# An antibody Fv against a DUF3489 domain-containing protein

The target is a DUF3489 domain-containing protein from Hyphomonadaceae, and the sequence used here may be just one domain of it. The binding site spans helical surfaces, short stretches of strand and several loops, including the C-terminal tail.

Target sequence: MTDQHTIDAPRDGTKEARLVAALTGKGQTLKHLSNLLAWQPHTVRAAMTRLRKRGYVIDRIAKTEKSAARFKLRGDKA

Starting antibody Fv, heavy and light variable domains: VH: EVQLVESGGGLVQPGGSLRLSCAASGFTLSYYWIHWVRQAPGKGLEWVARIMSFIDYIRYADSVKGRFTISADTSKNTAYLQMNSLRAEDTAVYYCARQIISYRYLASFLAYWGQGTLVTVSS VL: DIQMTQSPSSLSASVGDRVTITCRASQDISRYGYNFLAWYQQKPGKAPKLLIYWASRLQSGVPSRFSGSGSGTDFTLTISSLQPEDFATYYCQQADELPLTFGQGTKVEIK

Modelled complex:
Amino acid sequence: MTDQHTIDAPRDGTKEARLVAALTGKGQTLKHLSNLLAWQPHTVRAAMTRLRKRGYVIDRIAKTEKSAARFKLRGDKA
Amino acid sequence: EVQLVESGGGLVQPGGSLRLSCAASGFTLSYYWIHWVRQAPGKGLEWVARIMSFIDYIRYADSVKGRFTISADTSKNTAYLQMNSLRAEDTAVYYCARQIISYRYLASFLAYWGQGTLVTVSS
Amino acid sequence: DIQMTQSPSSLSASVGDRVTITCRASQDISRYGYNFLAWYQQKPGKAPKLLIYWASRLQSGVPSRFSGSGSGTDFTLTISSLQPEDFATYYCQQADELPLTFGQGTKVEIK
């Protein structure tokens, strides 16, 4: 038997599902995530920590001269 | 439970336009990547476009850029593919598909598909 | 773009036979120790059905006679004991980069 651990997707319609959706693509700053989700920044950070503990790989893309640090789910070259 | 239903296909002349719909049920469409994939008669599968509407993230295949527009209406839980300047080579069955959600890493594996809608571009 | 080349283009086999289909990517499609490859089954008049993802993981509801292997650029779909309902066309697909690209398909016919 293959030991394939698959984490269930967040329940549809939950705040966690919206966070997972927001972390797709090229990445979002903490401020954009906070605004998009209507959460305080510390709540966004805590939720990302919880996703990481569940096995999600969330990259932090270092800030640049024109952008604050961004966060994204790791995946294909999208 | 999760269902996708395409509609809007038909016969159209070259240079014409059609709008395809992908009605979703069993999930909130805007929080998932929705893809359009087409299949010409007797041929293989060709990826066309994708959208993650919650973050307004859209990508197109080069063969359709500038002619096709993917969009979504969250109030109707429906994605659309507006096809303009249609050519004979656009003749295909058009499928919408939802990407699997996988732990650890995101990848565009297409677990849920609609039944497809046929677009025929012929004079 | 990443080209996906399948072989054979078609085959005929008897019920009970072991069937092997190969897929070659024009460049390495592994990242982070995972192969960004899927296999689909398509029956006439129907949408494709996901069989295998990450090259070797079986999708829920897919019979265990289907298996996938390989890494990097070379991948294999195996049907260990062909059944009548396995008459279909099989496609590989890379998910490493856009555009998503599919193999040209392998048509499996039952003798």
């Amino acid at each position: 038997m293959t030991d394939q651990h698959t984490i269930d997707a967040p329940r549809d319609g939950t705040k966690e599902a919206r966070l997972v959706a927001a972390l797709t693509g090229k990445g979002q700053t903490l401020k954009h995530l906070s605004n998009l989700l209507a959460w305080q920044p510390h709540t966004v950070r805590a939720a990302m920590t919880r996703l990481r503990k569940r096995g999600y790989v969330i990259d932090r893309i270092a800030k640049t001269e024109k952008s604050a640090a961004r966060f994204k789910l790791r995946g294909d070259k999208a | 439970e999760v269902q996708l239903v395409e509609s809007g296909g038909g016969l159209v002349q070259p240079g014409g336009s059609l709008r395809l719909s992908c009605a979703a049920s069993g999930f909130t469409l805007s929080y998932y990547w929705i893809h359009w994939v087409r299949q010409a008669p007797g041929k293989g599968l060709e990826w066309v476009a994708r959208i993650m509407s919650f973050i307004d993230y859209i990508r197109y295949a080069d063969s359709v850029k500038g002619r096709f527009t993917i969009s979504a209406d969250t109030s109707k839980n429906t994605a659309y593919l507006q096809m303009n300047s249609l050519r004979a080579e656009d003749t295909a069955v058009y499928y919408c598909a939802r990407q699997i959600i996988s732990y650890r890493y995101l990848a565009s594996f297409l677990a849920y598909w609609g039944q497809g809608t046929l677009v025929t571009v012929s004079s | 773009d990443i080209q996906m080349t399948q072989s054979p283009s078609s085959l005929s086999a008897s019920v009970g036979d072991r069937v092997t289909i190969t897929c070659r990517a024009s460049q390495d499609i592994s990242r982070y120790g995972y192969n960004f490859l899927a296999w689909y089954q398509q029956k006439p008049g129907k949408a494709p059905k996901l069989l295998i993802y990450w090259a070797s993981r079986l999708q829920s509801g897919v019979p265990s006679r289907f298996s996938g292997s390989g890494s990097g650029t070379d991948f294999t779909l195996t049907i260990s004991s062909l059944q009548p309902e396995d008459f279909a066309t099989y496609y590989c697909q890379q998910a490493d980069e856009l555009p998503l690209t599919f193999g040209q398909g392998t048509k499996v016919e039952i003798k």

Numbering runs sequentially along each chain rather than following an antibody scheme. All structures and outcomes here are model predictions, so experiments might show different effects on binding. Each design is built from, and compared with, the current lead, which at first is the starting Fv.

## The rim of the site and the Lys26 loop

What does heavy Arg104Thr + light Gln27Met do?

Result: The design ranks far worse. Both original residues make only glancing contact: Arg104, in CDR-H3, with target Gly55, Val57 and Arg74, and Gln27, in CDR-L1, with target Lys77. The variant has no reliable predicted pose, and such slight contacts do not explain so large a drop.

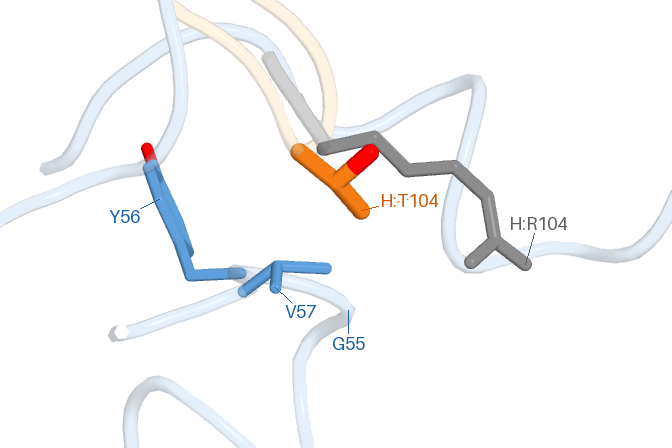
Heavy Arg104Thr beside target Gly55, Tyr56 and Val57, with the old side chain in gray, the new one in orange and target residues in blue. Each close-up shows one of several predicted models, with close polar atoms joined by dashes; the text counts only contacts that most of the models share.

How does light Arg31Pro + light Arg57Trp compare?

Result: It is inferior by the score. Arg31 lies against target Lys77 despite their shared charge, and proline gives up that contact. In CDR-L2, Trp57 extends a contact with target Gln4 to Asp3 and His5, while heavy Arg50 gains a salt bridge to target Asp76. These gains may not offset a lost contact and a stiffer CDR-L1 backbone.

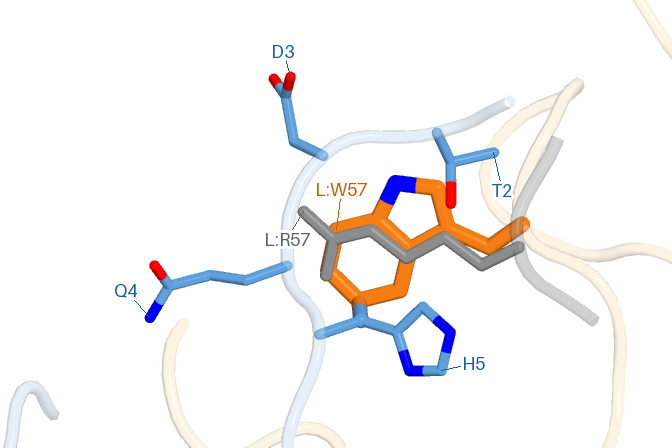
Light Arg57Trp near target Thr2, Asp3, Gln4 and His5.

What follows from heavy Tyr57Glu + light Phe36Tyr?

Result: This design ranks better and becomes the current lead. Glu57, in CDR-H2, still rests on target Gly25 and Lys26, but hydrogen-bonds to the backbone of Lys26 where tyrosine bonded to that of Ala78. An acid plausibly suits this lysine-bearing loop, although no salt bridge appears. Tyr36 keeps phenylalanine's contacts with target Gly75 and Asp76.

Elsewhere, heavy Trp33 gains a hydrogen bond to target Thr24, light Leu98 meets target Ala78, and heavy Thr28 loses its backbone bond to target Asp12. Both substitutions carry forward, with neither tested alone.

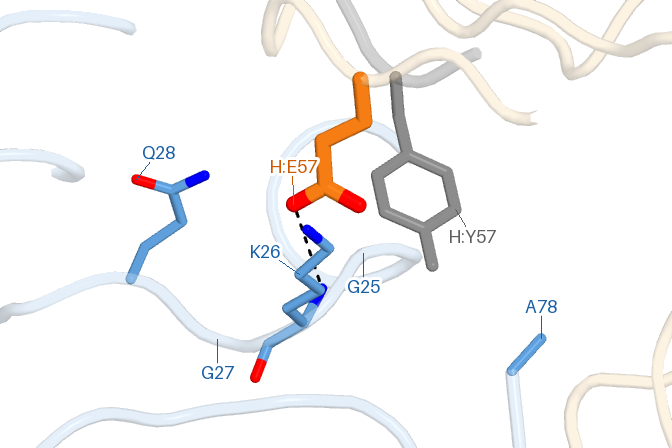
Heavy Tyr57Glu with target Gly25, Lys26, Gln28 and Ala78.

Where does heavy Tyr103Val + light Gln27Asp land?

Result: It ranks about level, so the current lead stays. In CDR-H3, Tyr103 touches target His5 and Asp8, whereas the smaller valine touches Asp8, Gly55 and Tyr56. Light position 27 loses its faint contact with target Lys77. Neither original side chain seems essential.

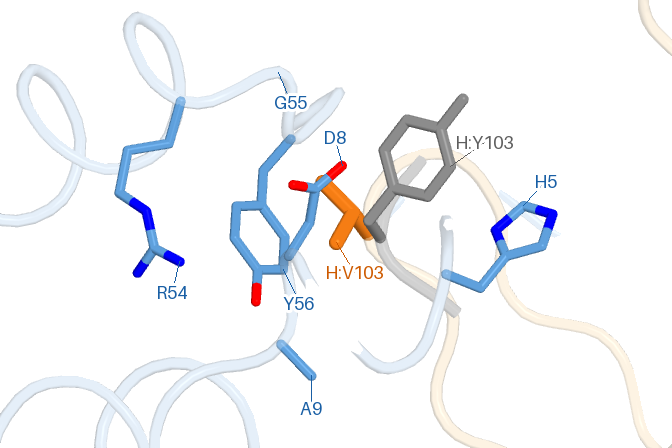
Heavy Tyr103Val among target His5, Asp8, Gly55 and Tyr56.

## The Ala21 helix and the C-terminal tail

What happens with heavy Met52Phe + heavy Tyr105Val?

Result: The pair is far inferior by the score. In the current lead, Met52 of CDR-H2 sits on target Ala21, and Tyr105 of CDR-H3 covers target Val57 and Arg74. The variant cannot be placed with confidence. A rigid ring may crowd the helix where methionine can bend, or valine may be too short to replace tyrosine.

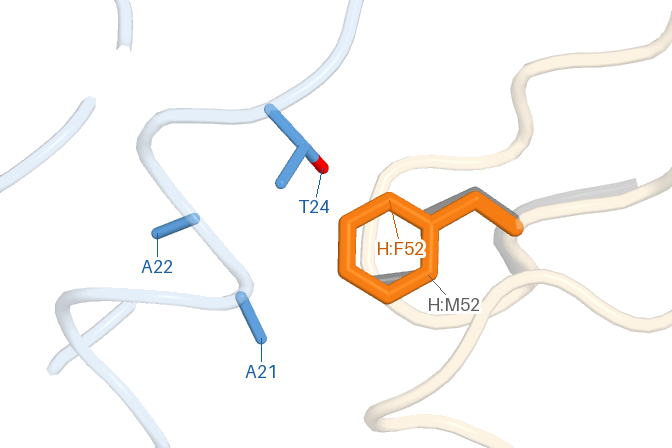
Heavy Met52Phe facing target Ala21, Ala22 and Thr24.

How does light Arg31Lys + light Leu58Phe fare?

Result: The ranking is essentially unchanged, and neither substitution is kept. Lys31 leaves a positive charge near target Lys77 but lacks arginine's packing against it. Position 58 has no lasting target contact either way. Light Tyr36 slips off target Gly75, perhaps balanced by gains that include a salt bridge from heavy Arg50 to target Asp76.

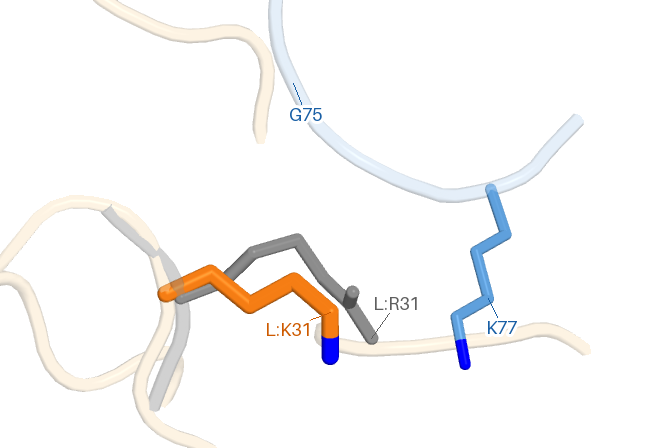
Light Arg31Lys near target Gly75 and Lys77.

What is the effect of heavy Tyr32Ile + heavy Tyr105Asp?

Result: The design ranks worse. Tyr32, in CDR-H1, touches and hydrogen-bonds to target Asp12, and isoleucine, lacking a hydroxyl, does neither. Asp105 keeps contact with target Arg74 and bonds to the Gly75 backbone, but leaves hydrophobic Val57 behind.

Heavy Leu106 also loses its backbone bond to target Asp76, and light Tyr36 loses its tail contacts. New bonds from heavy Thr28 and Arg50 apparently cannot compensate.

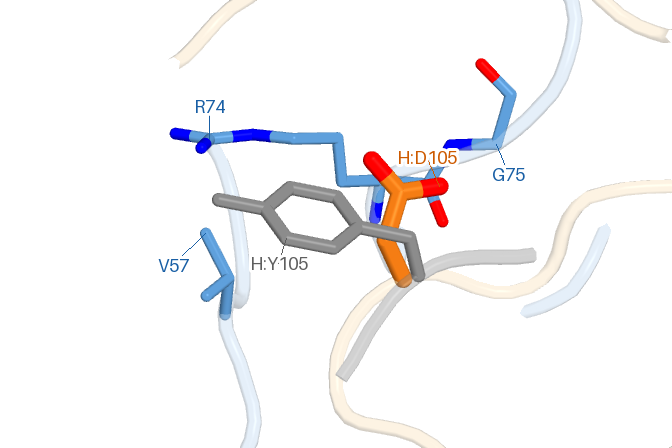
Heavy Tyr105Asp with target Val57, Arg74 and Gly75.

What comes of heavy Trp33Gln + light Leu98Met?

Result: By the score, it is far inferior. Trp33, in CDR-H1, lies against target Thr24 and hydrogen-bonds to it, including to its backbone. Glutamine loses all of this and merely brushes target Asp76. In CDR-L3, Met98 trades leucine's packing on target Ala78 for faint contacts with Asp76 and Lys77. Losing the broad, bond-donating indole is the likelier cause, though the pair leaves that open.

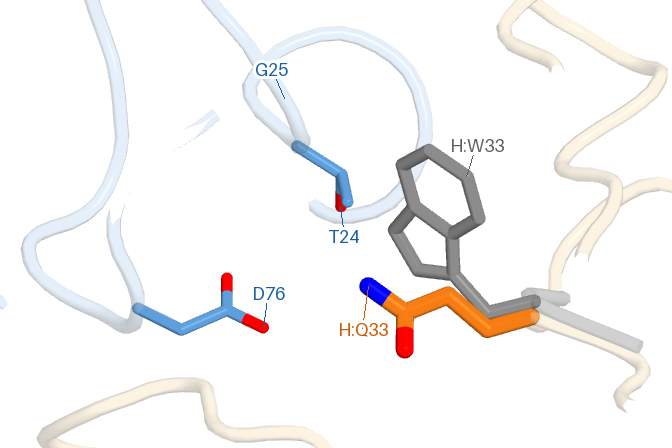
Heavy Trp33Gln near target Thr24, Gly25 and Asp76.

How does heavy Met52Phe + light Arg57Gln rank?

Result: It ranks far worse. Met52 rests on target Ala21 in the current lead, while light Arg57 only skims target Asp3, Gln4 and His5. No dependable pose emerges for the variant. Since Met52Phe now accompanies a large drop with two different partners, suspicion falls on the phenylalanine.

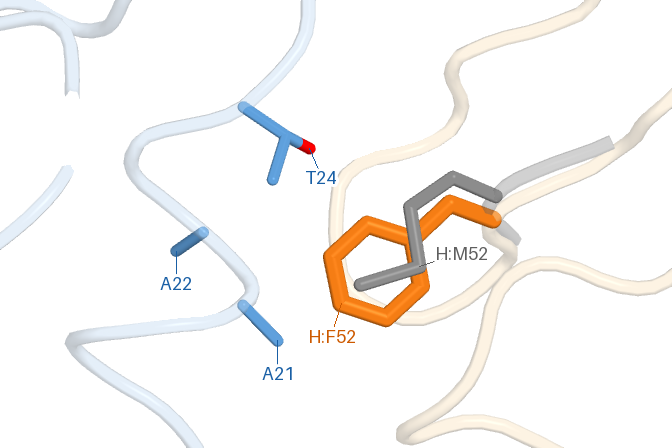
Heavy Met52Phe beside target Ala21, Ala22 and Thr24.

What does heavy Tyr105Phe + heavy Leu106Met bring?

Result: It is neither superior nor inferior by the score, and the current lead stands. Phe105 still covers target Val57 and Arg74 and adds His5, suggesting that the hydroxyl is dispensable. Met106 keeps leucine's contact with target Thr24, adds Leu73, and preserves the backbone bonds to Arg74 and Asp76. Such main-chain pairing can survive a conservative side-chain swap.

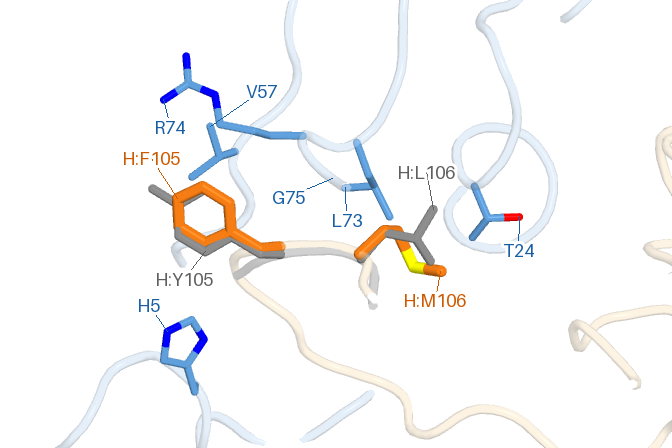
Heavy Tyr105Phe + heavy Leu106Met with target His5, Thr24, Val57, Leu73 and Arg74.

What happens with heavy Arg59Ser + light Asp96Leu?

Result: Superior by the score, this design becomes the current lead, and both substitutions carry forward. In CDR-L3, Leu96 keeps the backbone bond to target Lys77 but replaces aspartate's salt bridge with packing. Light Glu97 also loses its bridge to Lys77, while light Tyr36 gains a bond to the target's Gly75 backbone. Lysine's long carbon chain can suit a nonpolar neighbor, and exposed salt bridges often contribute little.

Heavy Arg59 only grazes target Ala78, and serine makes no regular contact. Removing a positive charge that began near target Lys26 could also help, so the credit cannot be divided.

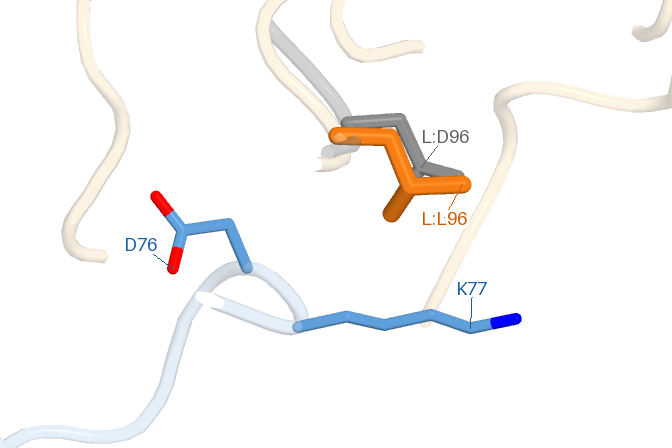
Light Asp96Leu next to target Asp76 and Lys77.

## The heavy-chain loops across the helices and Gly55

How does heavy Met52Phe + heavy Arg104Lys turn out?

Result: The design ranks far worse. The current lead has Met52 on target Ala21 and Arg104 on target Gly55, but the variant's pose is too uncertain to read. Lysine preserves the positive charge, so the recurring phenylalanine is again the main suspect, although a need for arginine's shape cannot be excluded.

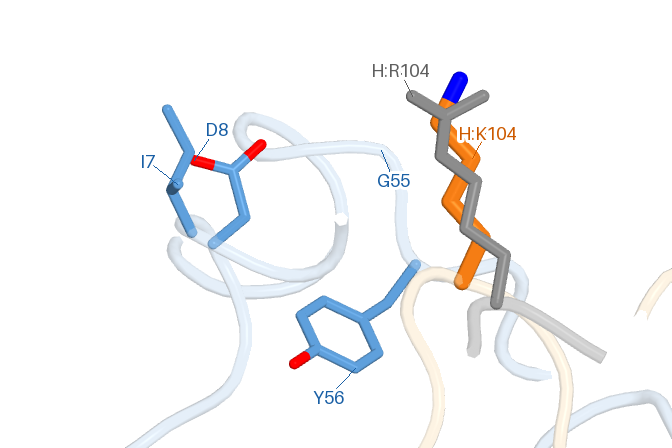
Heavy Arg104Lys near target Ile7, Asp8, Gly55 and Tyr56.

What about heavy Tyr103Lys + heavy Ser108Asp?

Result: This pair is inferior by the score. Tyr103 now only brushes target Gln4, Asp8 and Tyr56. Lysine settles against Tyr56 but brings a positive charge close to target Arg54. Ser108 lightly touches target Asp76, and aspartate loses that contact.

Heavy Leu106 loses its backbone bond to Asp76, and light Arg31 loses the bonds it makes in the current lead to the target's Gly75 and Asp76 backbone. Charge repulsion at either substituted position could be responsible.

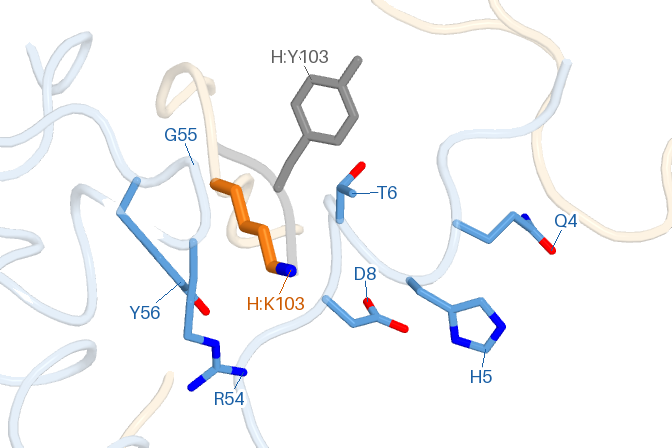
Heavy Tyr103Lys among target Gln4, Asp8, Arg54 and Tyr56.

Where does heavy Met52Pro + heavy Phe54Val rank?

Result: It ranks far worse than the current lead. In CDR-H2, Met52 contacts target Ala21, and Phe54 covers a hydrophobic patch formed by target Ala21, Ala22, Leu36 and Leu37. The variant yields no trustworthy pose. Proline may distort the loop, and valine may be too small to span the patch.

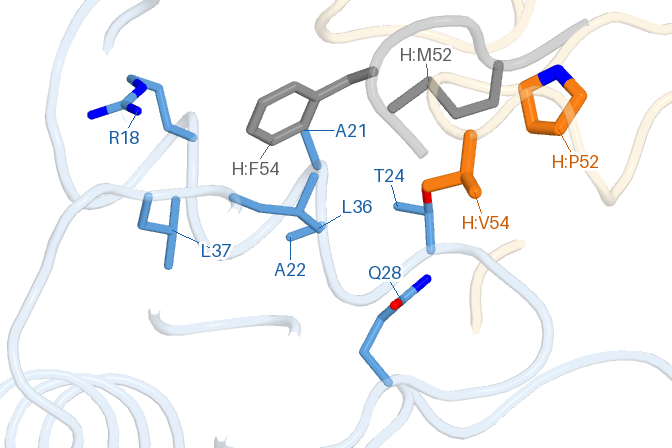
Heavy Met52Pro + heavy Phe54Val, laid onto the earlier design's pose, with target Ala21, Ala22, Leu36 and Leu37.

What does heavy Arg104Asn + light Tyr32His change?

Result: The design ranks worse. Arg104's packing on target Gly55 gives way to scattered, faint contacts, and the smaller His32 hardly reaches target Arg74, which tyrosine lies against. Light Arg31 loses its bonds to the tail's backbone, and heavy Phe54 loses target Leu37. Light Glu97 regains its salt bridge to target Lys77, but this seems insufficient to offset the looser fit.

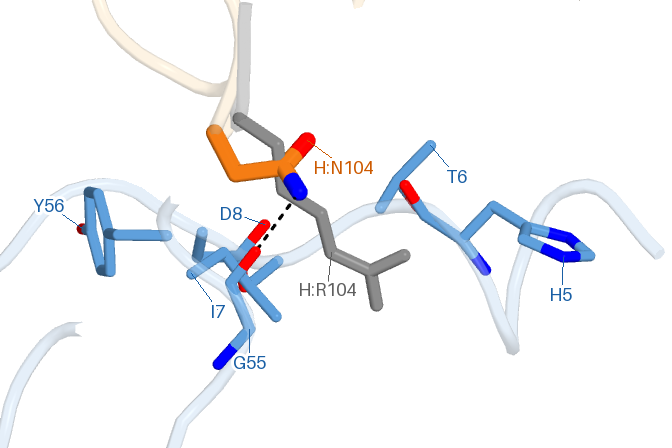
Heavy Arg104Asn near target His5, Gly55 and Tyr56.

How does heavy Phe54Leu + light Ser60Asn compare?

Result: The two designs rank about the same, so the current lead remains. Leu54 keeps target Ala21, Ala22 and Leu36, exchanging Leu37 for Arg18, and neighboring heavy Ile55 picks up target Gln28. Light position 60 has no stable contact before or after. The patch appears to accept a sizeable hydrophobic side chain without an aromatic ring.

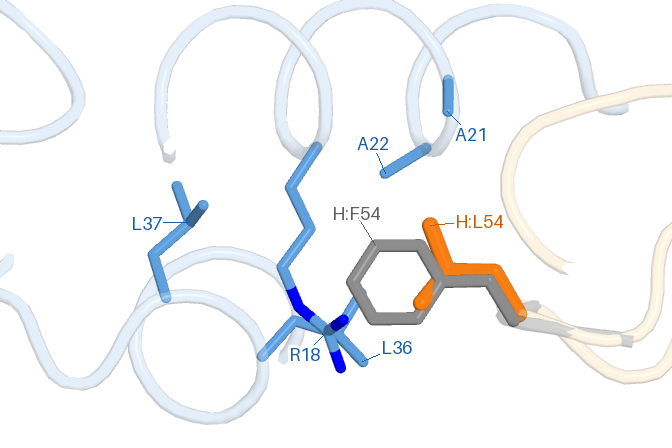
Heavy Phe54Leu against target Arg18, Ala21, Ala22, Leu36 and Leu37.

## Around Lys77 and the Leu36 patch

What follows from heavy Gly26Asp + light Leu96Arg?

Result: By the score, the design is inferior. Arg96 loses both leucine's packing and the backbone bond to target Lys77, and sets a like charge beside it. Repulsion is a reasonable explanation, since acidic and nonpolar residues here both keep that bond. Heavy position 26 makes no sustained contact either way, though replacing glycine could affect the shape of CDR-H1.

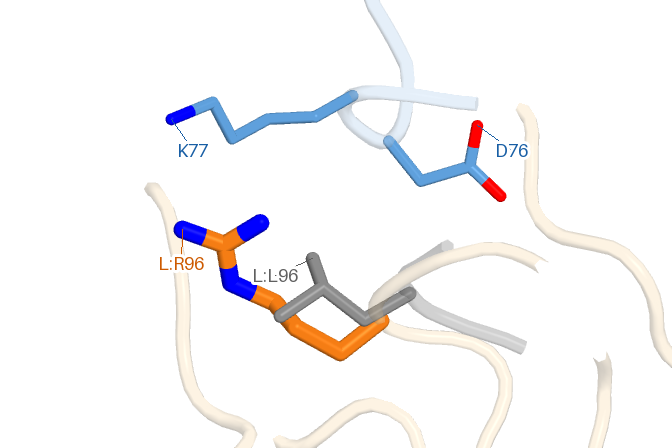
Light Leu96Arg beside target Asp76 and Lys77.

What is the outcome of heavy Phe54His + heavy Ser108Glu?

Result: It ranks far worse. Where phenylalanine covers the hydrophobic patch, the more polar histidine only skims target Arg18, Ala22 and Leu36. Glu108 loses serine's light contact with target Asp76, and, as with aspartate here, heavy Leu106 loses its backbone bond to that residue.

Heavy Tyr31 also leaves target Ala21, and heavy Trp33 loses its bond to the target's Thr24 backbone. Poor hydrophobic cover and repulsion between acids may both contribute.

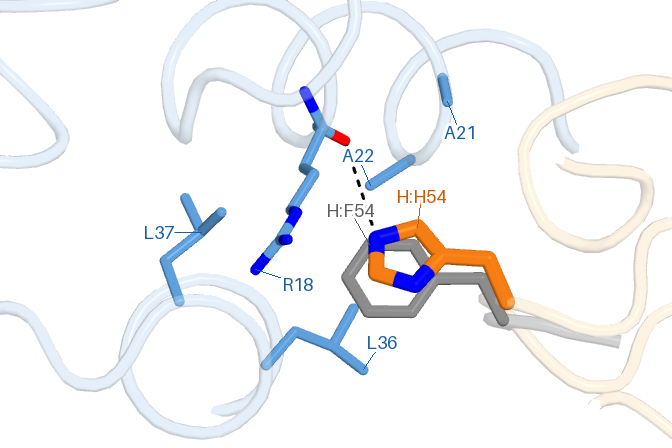
Heavy Phe54His with target Arg18, Ala21, Ala22, Leu36 and Leu37.

## The assembled interface

The best design overall carries heavy Tyr57Glu + heavy Arg59Ser + light Phe36Tyr + light Asp96Leu. It ranks far better than the starting Fv, and its interface is predicted with confidence.

Its sequence: VH: EVQLVESGGGLVQPGGSLRLSCAASGFTLSYYWIHWVRQAPGKGLEWVARIMSFIDEISYADSVKGRFTISADTSKNTAYLQMNSLRAEDTAVYYCARQIISYRYLASFLAYWGQGTLVTVSS VL: DIQMTQSPSSLSASVGDRVTITCRASQDISRYGYNYLAWYQQKPGKAPKLLIYWASRLQSGVPSRFSGSGSGTDFTLTISSLQPEDFATYYCQQALELPLTFGQGTKVEIK

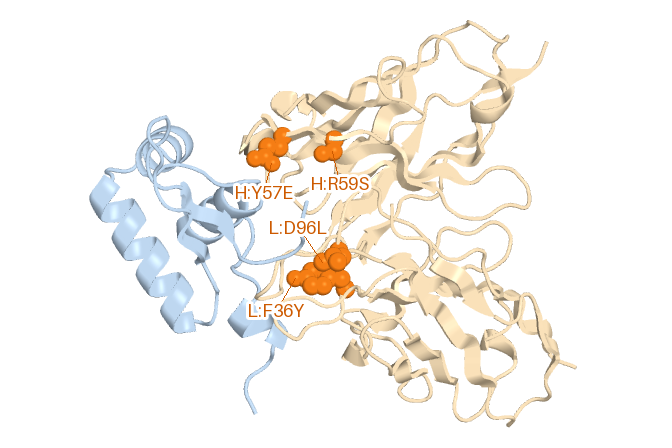
The whole final complex, with the target in pale blue, the binder in pale orange and side chains that differ from the start as orange spheres.

## What this target wants from a binder

Because substitutions come in pairs, preferences at single positions are inferences. On the target's helices, the predictions favor hydrophobic cover: flexible methionine at heavy 52 over Ala21, and phenylalanine or leucine at heavy 54 over Ala22 and Leu36. Nearby, they favor heavy Trp33 on target Thr24, heavy Glu57 by target Lys26 with serine at heavy 59, and heavy Tyr32 bonding to target Asp12.

Along the target's strands and tail, they favor arginine at heavy 104, an aromatic ring at heavy 105 over Val57 and Arg74, and leucine or methionine at heavy 106, its backbone paired with Arg74 and Asp76. Light Arg31, Tyr32 and Tyr36 support this stretch, and light Leu96 combines packing with a backbone bond to target Lys77.

The predictions disfavor phenylalanine or proline at heavy 52, small or polar residues at heavy 54, and loss of heavy Trp33. They also weigh against acids at heavy 105 or 108 and positive charges at heavy 103 or light 96. Overall, they favor preserving close packing and backbone hydrogen bonds over adding salt bridges.